User: What is the target, and where does the antibody sit on it?

Expert: It is ribosomal protein L38e from leotiomyceta, possibly just one domain of it. The site is largely helical and rich in positive charge, with an adjoining proline-containing loop. All structures and binding effects here are computed, and none is measured.

User: Here is the target: MPSQVTDIKEFIEICRRKDASSAHVKKTSPQQIKFKVRCNRYLYTLVLKDQDKAEKLKQSLPPSLTISDVPKKNQKGKRVAK

And the starting antibody Fv: VH: QVQLQQSGPELVRPGASVKMSCKASGYDFTSYWMHWVKQRPGQALEWIGMILPLVDSPTLNQKFRGKATLNVDKSSNTAYMQLSSLTSEDSAVYYCARLKGKDTYWGQGTTLTVSS VL: DIQMTQSPASLSASVGETVTITCRASENIKNFLTWYQQKQGKSPQLLVYNANNLGEGVPSRFSGSGSGTQFSLKINSLQPEDFGGYFCQHGLYPPYTFGGGTKLEVK

Predicted complex (target, then binder):
């Protein structure tokens, strides 16, 4: 089940839990970067506006956590509109 | 050239508190966890805890809850550890370290002697 | 908490011998196991990370192996500079506990 987290400290603690299995980072706009961490029961989401802080958070995540970048959706499906 | 420079040796009486420092250089201090480790003479290493300067977020080994307090000063790239209610069991060398795979660095250690 | 059991606690060997030190974790830690060397009176130094990767400048006579709960550090053809302390540490989740250590002494 999705769960939104607003506190970056809380998100960091969730990422270091035993049941945290994977994380996804998606830049949805220049001022919106979403981090998602998959745990047994929940998908936790943190939204950041500061790209510098987002890069520092990405560096601080545990190496045992599989991290992937999620590509921007819908831009590649517009093949016919030339 | 990552360096972790720790404060000098301390000689203190039982019941007192002490605050030791670890000054970091050569990397982005805010992005990496700073770990603290205790070693009594001839003994194994004990993990005390760690702190992430980015968000000033400590994580302590439960064994050291109430004994150790971790802080950072981002403006001086310095991590601090305070030990309270000192006893002879606290006499040890204390290390700060950045522990991250191949990018692992240790301070030189701070010797604490607690004697009556 | 994950307990790390390291053996032997002490070991005597001669220059040129091959020795093996072991570390057992109380639960599966995958490959998140680090080995350190500590000379007397000095800070620990990285030897092996992620179970089997040598740190920068570490001689190839050192090797790490294992995964899950059982790990080994092997030192081929001991040199005089290899005598000292050795410690393992897990990196899976806090607390990041250490093994009890092994003192490697010249025979």
């Amino acid at each position: 089940m999705p769960s939104q987290v607003t506190d970056i400290k809380e998100f960091i603690e969730i990422c270091r839990r035993k049941d945290a299995s994977s994380a996804h980072v998606k830049k949805t706009s220049p001022q919106q970067i979403k981090f998602k961490v998959r745990c047994n029961r929940y998908l936790y989401t943190l939204v950041l506006k500061d790209q510098d802080k987002a890069e520092k958070l990405k560096q601080s995540l545990p190496p045992s956590l599989t991290i992937s970048d999620v590509p921007k959706k819908n831009q590649k499906g517009k093949r016919v509109a030339k | 050239q990552v360096q972790l420079q720790q404060s000098g040796p301390e000689l203190v009486r039982p019941g007192a508190s002490v605050k030791m420092s670890c000054k970091a250089s050569g990397y982005d201090f805010t992005s990496y966890w700073m770990h603290w480790v205790k070693q009594r003479p001839g003994q194994a290493l004990e993990w005390i805890g760690m702190i992430l300067p980015l968000v000033d977020s400590p994580t302590l080994n439960q064994k050291f809850r109430g004994k150790a307090t971790l802080n950072v000063d981002k403006s001086s790239n310095t991590a601090y550890m305070q030990l309270s209610s000192l006893t002879s069991e606290d006499s040890a060398v204390y290390y700060c370290a950045r522990l991250k795979g191949k990018d692992t660095y240790w301070g030189q250690g701070t010797t604490l002697t607690v004697s009556s | 908490d994950i307990q790390m059991t390291q053996s032997p606690a002490s070991l005597s060997a001669s220059v040129g011998e091959t020795v093996t030190i072991t570390c057992r974790a109380s639960e599966n830690i995958k490959n998140f196991l680090t080995w350190y060397q500590q000379k007397q009176g000095k800070s620990p130094q990285l030897l092996v990370y992620n179970a089997n990767n040598l740190g920068e400048g570490v001689p190839s006579r050192f090797s790490g192996s294992g995964s899950g709960t059982q790990f080994s550090l092997k030192i081929n053809s001991l040199q005089p500079e290899d005598f000292g302390g050795y410690f393992c540490q897990h990196g899976l989740y806090p607390p990041y506990t250490f093994g009890g250590g092994t003192k490697l002494e010249v025979k």

Numbering runs sequentially along each chain, and residues without a chain label are the target's. Each round mutates the parent, the best design so far.

The first round is heavy-chain Thr30→Val / light-chain Phe32→Gly. The threonine hydrogen-bonds to Lys56, and the phenylalanine rests against Pro63 and Ser64. Would this hurt the antibody's grip?

Expert: Yes, it is predicted to weaken binding, so the parent stays. The complex cannot be placed reliably. Valine lacks the hydroxyl and glycine the ring, so either loss could be responsible.

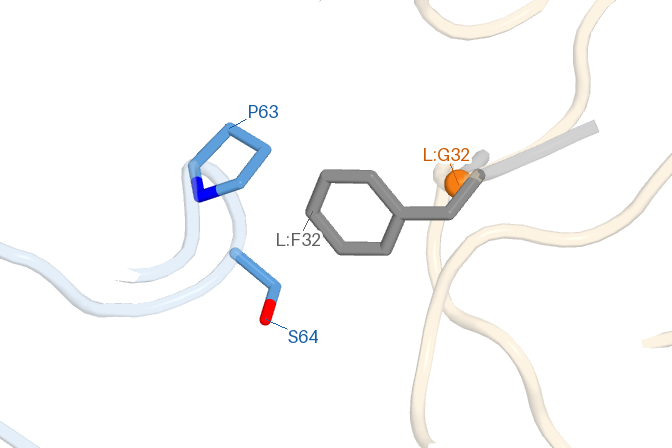
Light-chain Phe32→Gly beside Pro63 and Ser64, with the old side chain gray, the new one orange and target residues blue. In every panel, a dashed line is a polar contact in that particular model; some don't hold up in repeat predictions, and the text doesn't count them.

User: Judge heavy-chain Ser57→Leu / light-chain Lys30→Arg. The serine touches Lys9, while the lysine has no stable contact. Does binding drop?

Expert: No, predicted binding climbs, and this becomes the parent. The leucine spans Lys9, Ile12 and Glu13, and the arginine hydrogen-bonds to the Ser64 backbone. Heavy-chain Asp28 also gains a salt bridge to Lys56. Longer reach may help at both mutated positions.

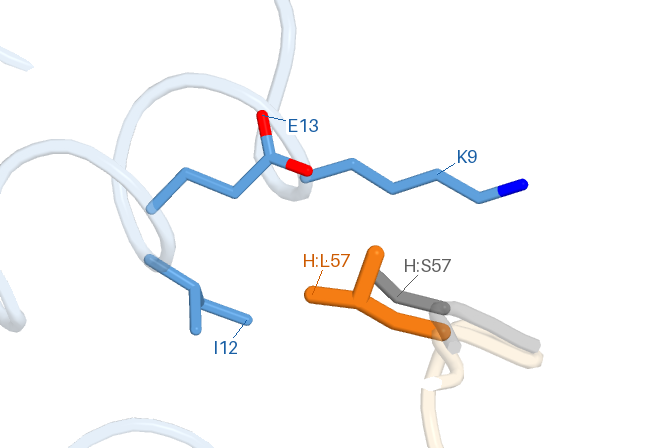
Heavy-chain Ser57→Leu with Lys9, Ile12 and Glu13.

User: Light-chain Gly91 makes no lasting contact. Tell me whether Gly91→Arg affects binding.

Expert: It doesn't appear to in the prediction, and it is not kept. The arginine only grazes Pro63, probably too lightly to matter.

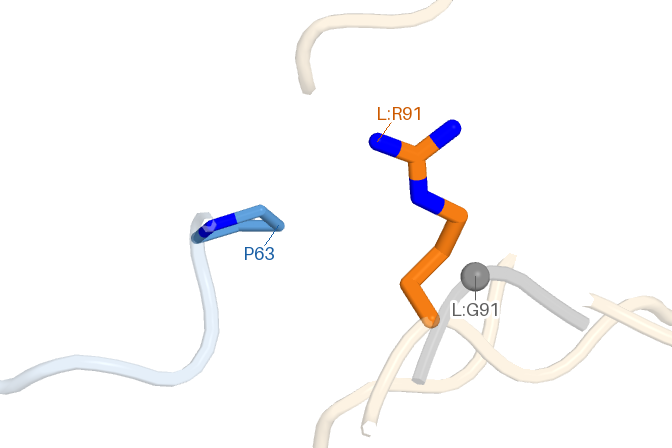
Light-chain Gly91→Arg near Pro63.

User: Heavy-chain Ser31 touches Lys56, and heavy-chain Val55 lies against Ile8 and Lys9, its backbone hydrogen-bonding to the latter. Does Ser31→His / Val55→Glu outperform the parent?

Expert: No, it is predicted to underperform by a wide margin and is dropped. No dependable arrangement emerges. Histidine may crowd its spot, or glutamate may sit poorly against nonpolar Ile8.

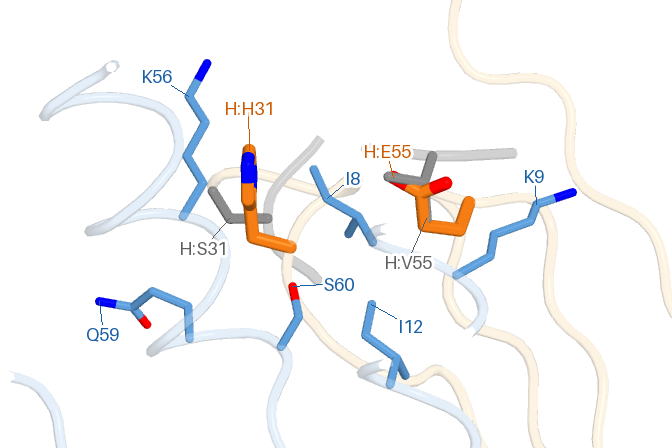
Heavy-chain Ser31→His / Val55→Glu with Ile8, Lys9, Ile12, Lys56, Gln59 and Ser60.

User: Heavy-chain Asp28 forms a salt bridge with Lys56, which heavy-chain Leu54 also touches. Predict which way Asp28→Ser / Leu54→Val shifts affinity.

Expert: Downward; predicted affinity falls sharply, and the parent stands. The binding geometry is uncertain, but removing a negative charge and shortening a nonpolar side chain could both loosen the hold on Lys56.

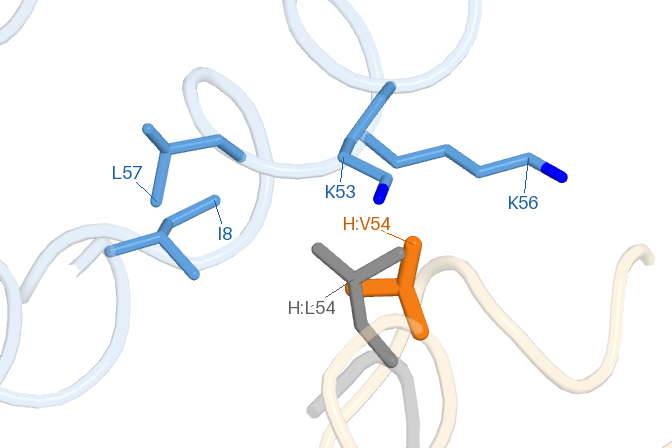
Heavy-chain Leu54→Val with Ile8, Lys53, Lys56 and Leu57.

User: Does heavy-chain Ser31→Ala / light-chain Phe32→Leu cost us anything? The serine meets Lys56, and the phenylalanine covers Pro63 and Ser64.

Expert: No, it gains predicted binding and becomes the parent. Both replacements keep those contacts, while light-chain Pro94 now meets Arg16 and heavy-chain Leu57 leaves Glu13. Compact nonpolar groups may fit well, though the contacts hardly explain the gain.

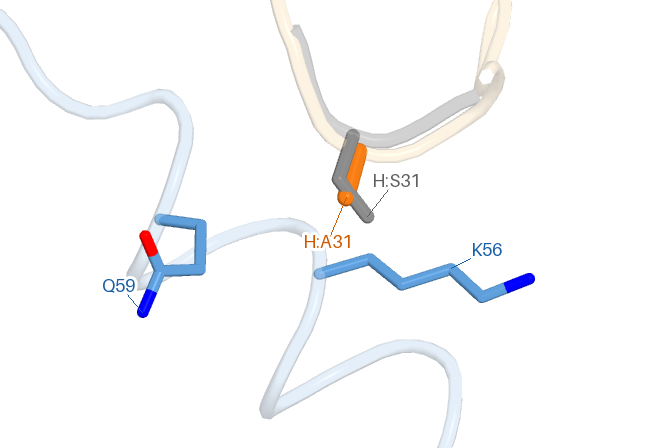
Heavy-chain Ser31→Ala with Lys56 and Gln59.

User: Light-chain Leu92 brushes Ser64, and light-chain Tyr96 now has no stable partner. Would Leu92→Phe / Tyr96→Phe hurt the grip?

Expert: Yes, modelled binding weakens, so we keep the parent. Light-chain Phe92 contacts Ser64 and hydrogen-bonds to it through its own backbone, while light-chain Phe96 stays unengaged. The likely cost is indirect: light-chain Glu27 loses its salt bridge to Lys18, and light-chain Pro94 leaves Arg16.

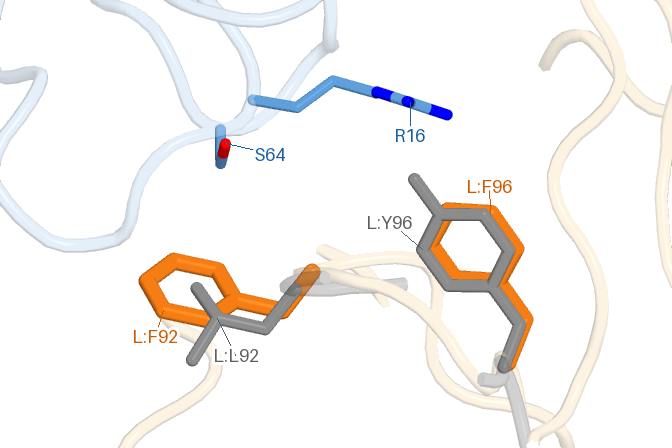
Light-chain Leu92→Phe / Tyr96→Phe with Arg16 and Ser64.

User: Judge heavy-chain Leu57→Tyr / light-chain Leu32→Ala. The first leucine touches Lys9 and Ile12, the second Pro63 and Ser64. Does binding drop?

Expert: Yes, it drops in the prediction, and the pair is discarded. The tyrosine keeps its neighbors and adds a hydrogen bond to Glu13, but the alanine loses hold of the loop. That loss may outweigh the new bond.

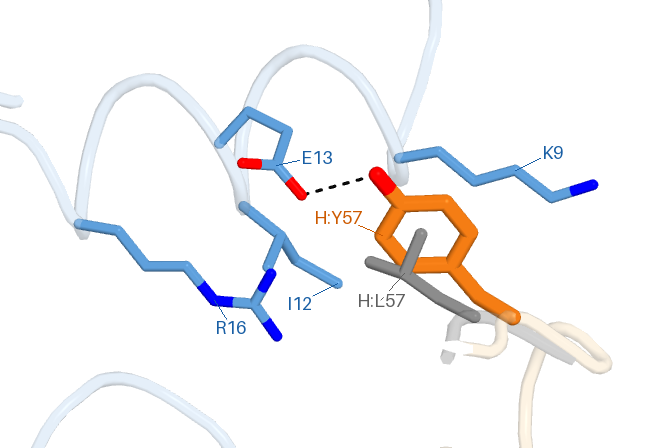
Heavy-chain Leu57→Tyr with Lys9, Ile12, Glu13 and Arg16.

User: Heavy-chain Leu54 nestles against the target's Lys53, Lys56 and Leu57, and light-chain Leu32 against Pro63 and Ser64. Tell me whether heavy-chain Leu54→Tyr / light-chain Leu32→Met affects binding.

Expert: It seems to: predicted binding weakens, leaving the parent in place. The tyrosine adds Ile8 and a hydrogen bond to the Lys53 backbone. However, the methionine misses Pro63 and heavy-chain Asp28 loses its salt bridge, which plausibly matters more.

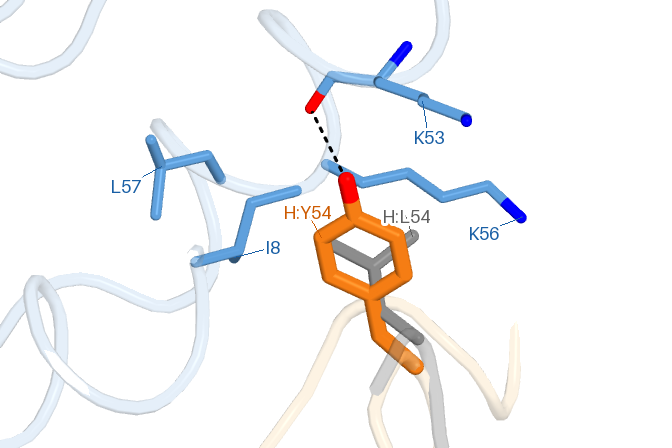
Heavy-chain Leu54→Tyr with Ile8, Lys53, Lys56 and Leu57.

User: Heavy-chain Ala31 touches Lys56, and heavy-chain Tyr32 rests on Gln59 and hydrogen-bonds to it. Does Ala31→Leu / Tyr32→Arg outperform the parent?

Expert: No, it is expected to underperform and is set aside. The leucine keeps Lys56 and its backbone bonds to Ser60, while the arginine bonds to the Gln59 backbone. But heavy-chain Asp28 and Thr30 both lose their polar links to Lys56, perhaps because added bulk or positive charge displaces it.

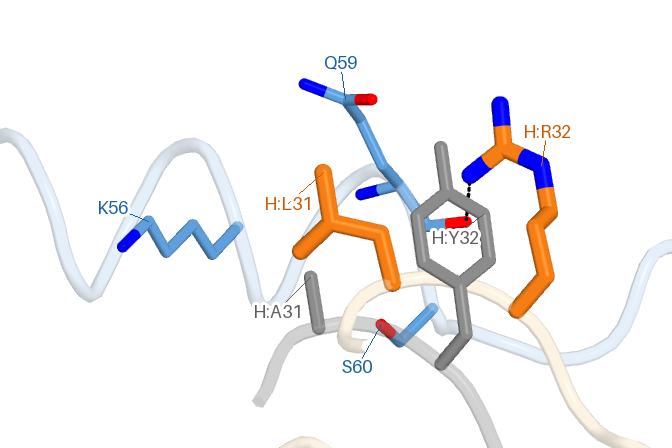
Heavy-chain Ala31→Leu / Tyr32→Arg with Lys56, Gln59 and Ser60.

User: Heavy-chain Val55 sits against Ile8 and Lys9, and light-chain Arg30 bonds to the Ser64 backbone. Predict the direction for heavy-chain Val55→Glu / light-chain Arg30→Glu.

Expert: Downward; computed affinity drops steeply, so neither is kept. Heavy-chain Glu55 retains the valine's contacts and even forms a salt bridge with Lys53, but light-chain Glu30 loses the hydrogen bond. Both variants carrying heavy-chain Glu55 fare badly, suggesting a charge beside Ile8 is costly, though it is never tested alone.

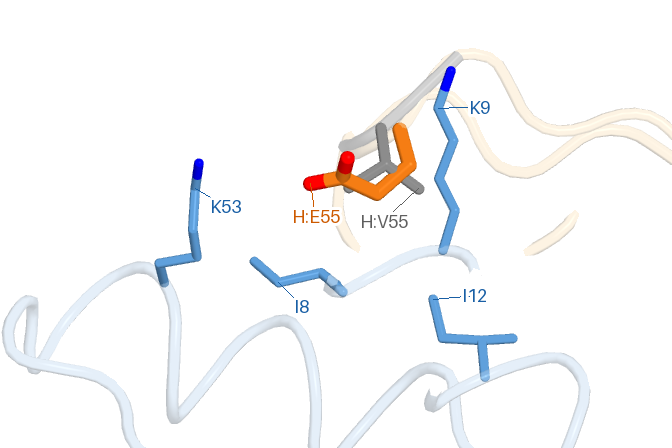
Heavy-chain Val55→Glu with Ile8, Lys9, Ile12 and Lys53.

User: Light-chain Asn31 has no regular contact with the target. Does Asn31→Lys cost us anything?

Expert: No cost; predicted binding holds, and the parent is unchanged. The lysine finds no partner either, which probably explains the indifference.

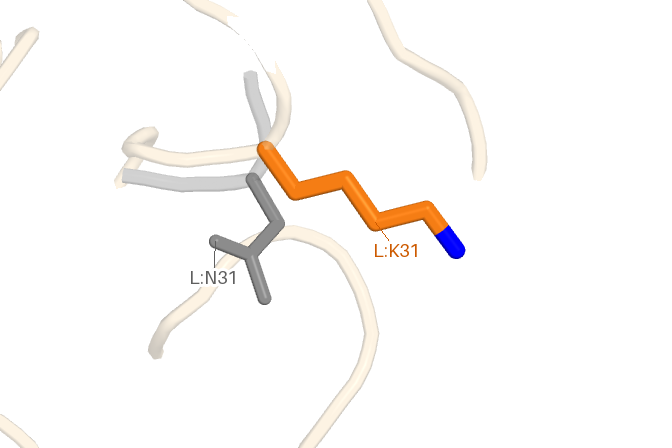
Light-chain Asn31→Lys, with no target residue near enough to draw.

User: Heavy-chain Thr30 hydrogen-bonds to Lys56. Would Thr30→Glu hurt the grip?

Expert: No, it is predicted to improve it, giving a new parent. The hydrogen bond becomes a salt bridge, although light-chain Pro94 slips off Arg16. This mutation comes alone, so it earns the credit, probably by offering Lys56 a second negative charge alongside heavy-chain Asp28.

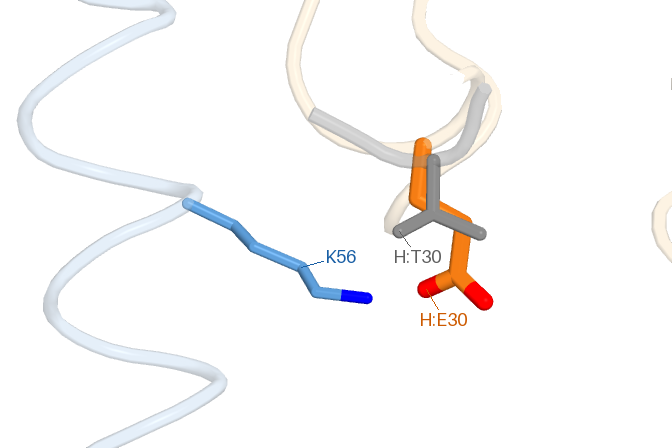
Heavy-chain Thr30→Glu with Lys56.

User: Heavy-chain Leu52 touches Ser60, and heavy-chain Leu57 spans Lys9, Ile12 and Glu13. Judge Leu52→Val / Leu57→Phe: does binding drop?

Expert: Yes, modelled binding drops, and the parent remains. The phenylalanine reaches nothing new, the valine only skims Ile12 and Ser60, and light-chain Leu32 loses Pro63. Valine may be too short, or the ring may shift the fit.

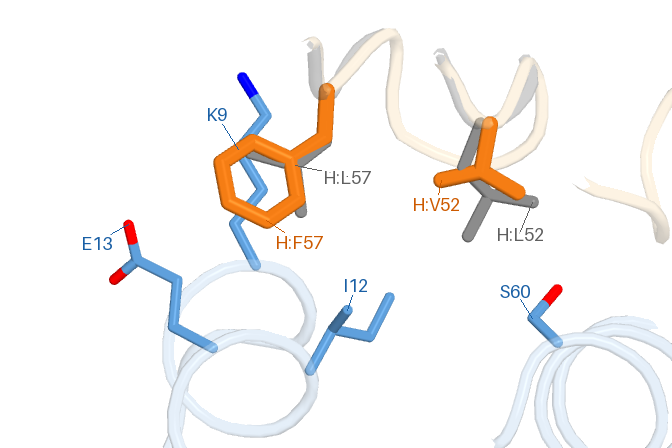
Heavy-chain Leu52→Val / Leu57→Phe with Lys9, Ile12, Glu13 and Ser60.

User: Light-chain Leu32 covers Pro63 and Ser64, while light-chain Pro94 just brushes Arg16. Tell me whether Leu32→Phe / Pro94→Ala affects binding.

Expert: It doesn't appear to in the model, so we stay with the parent. The phenylalanine covers the same two residues, and the alanine gives up only a faint contact. Either leucine or phenylalanine seems to serve on this loop.

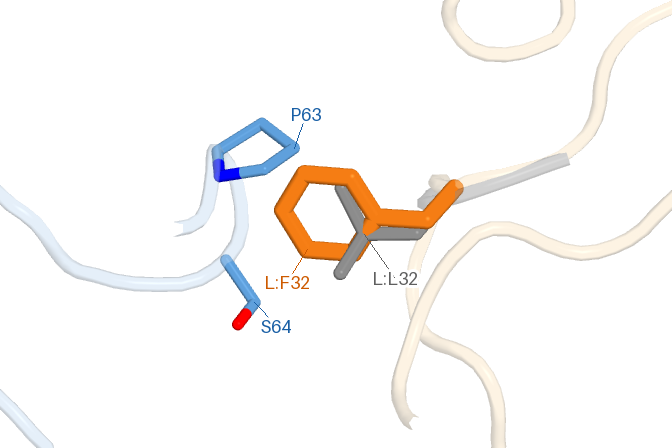
Light-chain Leu32→Phe with Pro63 and Ser64.

User: Heavy-chain Asp28 lies against Lys56 and forms a salt bridge with it. Does Asp28→Phe outperform the parent?

Expert: No, it underperforms in the prediction and is rejected. The ring makes no lasting contact. The lost charge pairing likely matters even with heavy-chain Glu30 present.

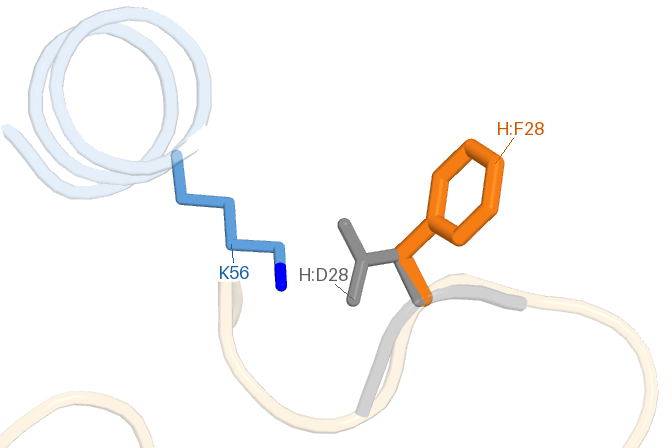
Heavy-chain Asp28→Phe with Lys56.

User: Heavy-chain Thr59 touches Arg16 and hydrogen-bonds to it. Predict which way Thr59→Asp shifts affinity.

Expert: Neither way; computed affinity is about unchanged, and the threonine stays. The aspartate forms a salt bridge with Arg16, and heavy-chain Val55 picks up Ile12. The cost of stripping water from the charges may cancel the benefit.

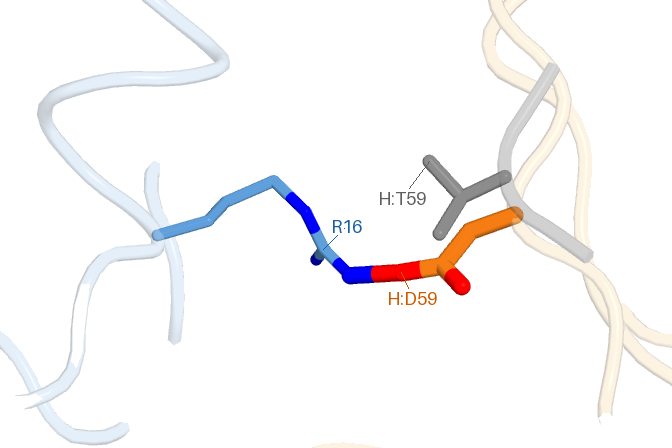
Heavy-chain Thr59→Asp with Arg16.

User: Heavy-chain Tyr32 rests on Gln59 with a hydrogen bond, and light-chain Gly91 now skims Pro63 and Ser64. Does heavy-chain Tyr32→Asn / light-chain Gly91→Arg cost us anything?

Expert: No, it gains predicted binding, and both are kept. The asparagine only grazes Gln59, while the arginine settles against Pro63. That arginine was neutral alone in an earlier parent, so the gain may come from the asparagine, the combination or the changed surroundings.

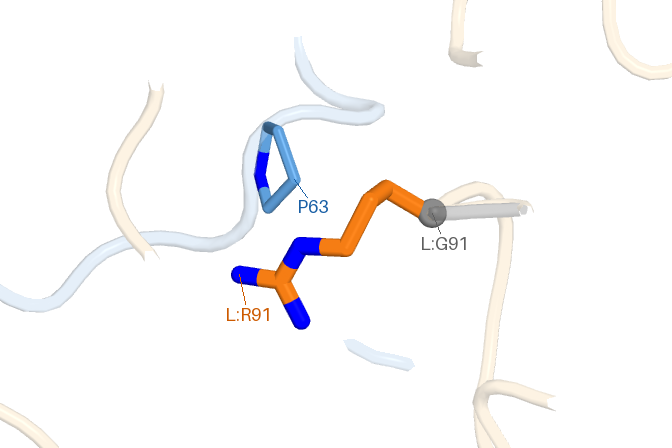
Light-chain Gly91→Arg with Pro63.

User: Which design comes out best?

Expert: That last variant, with far better predicted binding than the start and a confidently modelled interface. It carries heavy-chain Thr30→Glu / Ser31→Ala / Tyr32→Asn / Ser57→Leu and light-chain Lys30→Arg / Phe32→Leu / Gly91→Arg.

Its sequence is: VH: QVQLQQSGPELVRPGASVKMSCKASGYDFEANWMHWVKQRPGQALEWIGMILPLVDLPTLNQKFRGKATLNVDKSSNTAYMQLSSLTSEDSAVYYCARLKGKDTYWGQGTTLTVSS VL: DIQMTQSPASLSASVGETVTITCRASENIRNLLTWYQQKQGKSPQLLVYNANNLGEGVPSRFSGSGSGTQFSLKINSLQPEDFGGYFCQHRLYPPYTFGGGTKLEVK

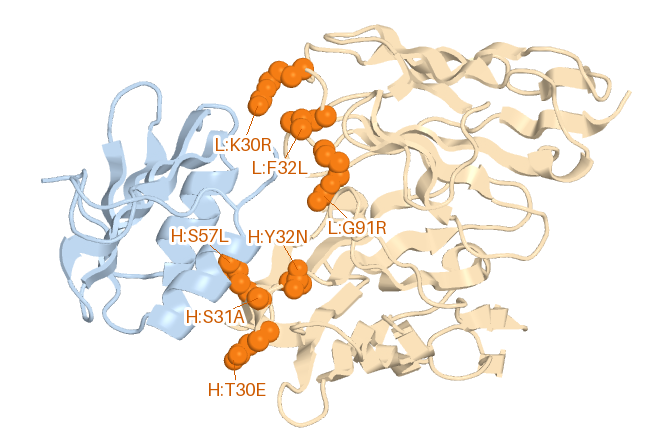
The final complex, with the target pale blue, the antibody pale orange and side chains that differ from the start as orange spheres.

User: So what does this target want from a binder?

Expert: Most clearly, the predictions favor acidic side chains at heavy-chain 28 and 30, both pairing with Lys56, with a small residue at heavy-chain 31. Along the helices they favor aliphatic groups: heavy-chain Leu52 at Ser60, heavy-chain Leu54 at Lys56 and the target's Leu57, and heavy-chain Val55 and Leu57 across Ile8, Lys9 and Ile12.

At Pro63 and Ser64 they favor leucine or phenylalanine at light-chain 32, supported by light-chain Arg30 and Arg91. Arg16 accepts threonine or aspartate at heavy-chain 59. Heavy-chain Trp33, Met50 and Lys100 and light-chain Glu27 and Tyr93 also carry the interface, but are never varied.

The predictions disfavor losing the charge at heavy-chain 28. Less certainly, since these come in pairs, they disfavor glutamate at heavy-chain 55, bulk at heavy-chain 31, rings at heavy-chain 54 or 57, and tiny residues at light-chain 32. Even on this positively charged site, an added salt bridge does not guarantee better predicted binding.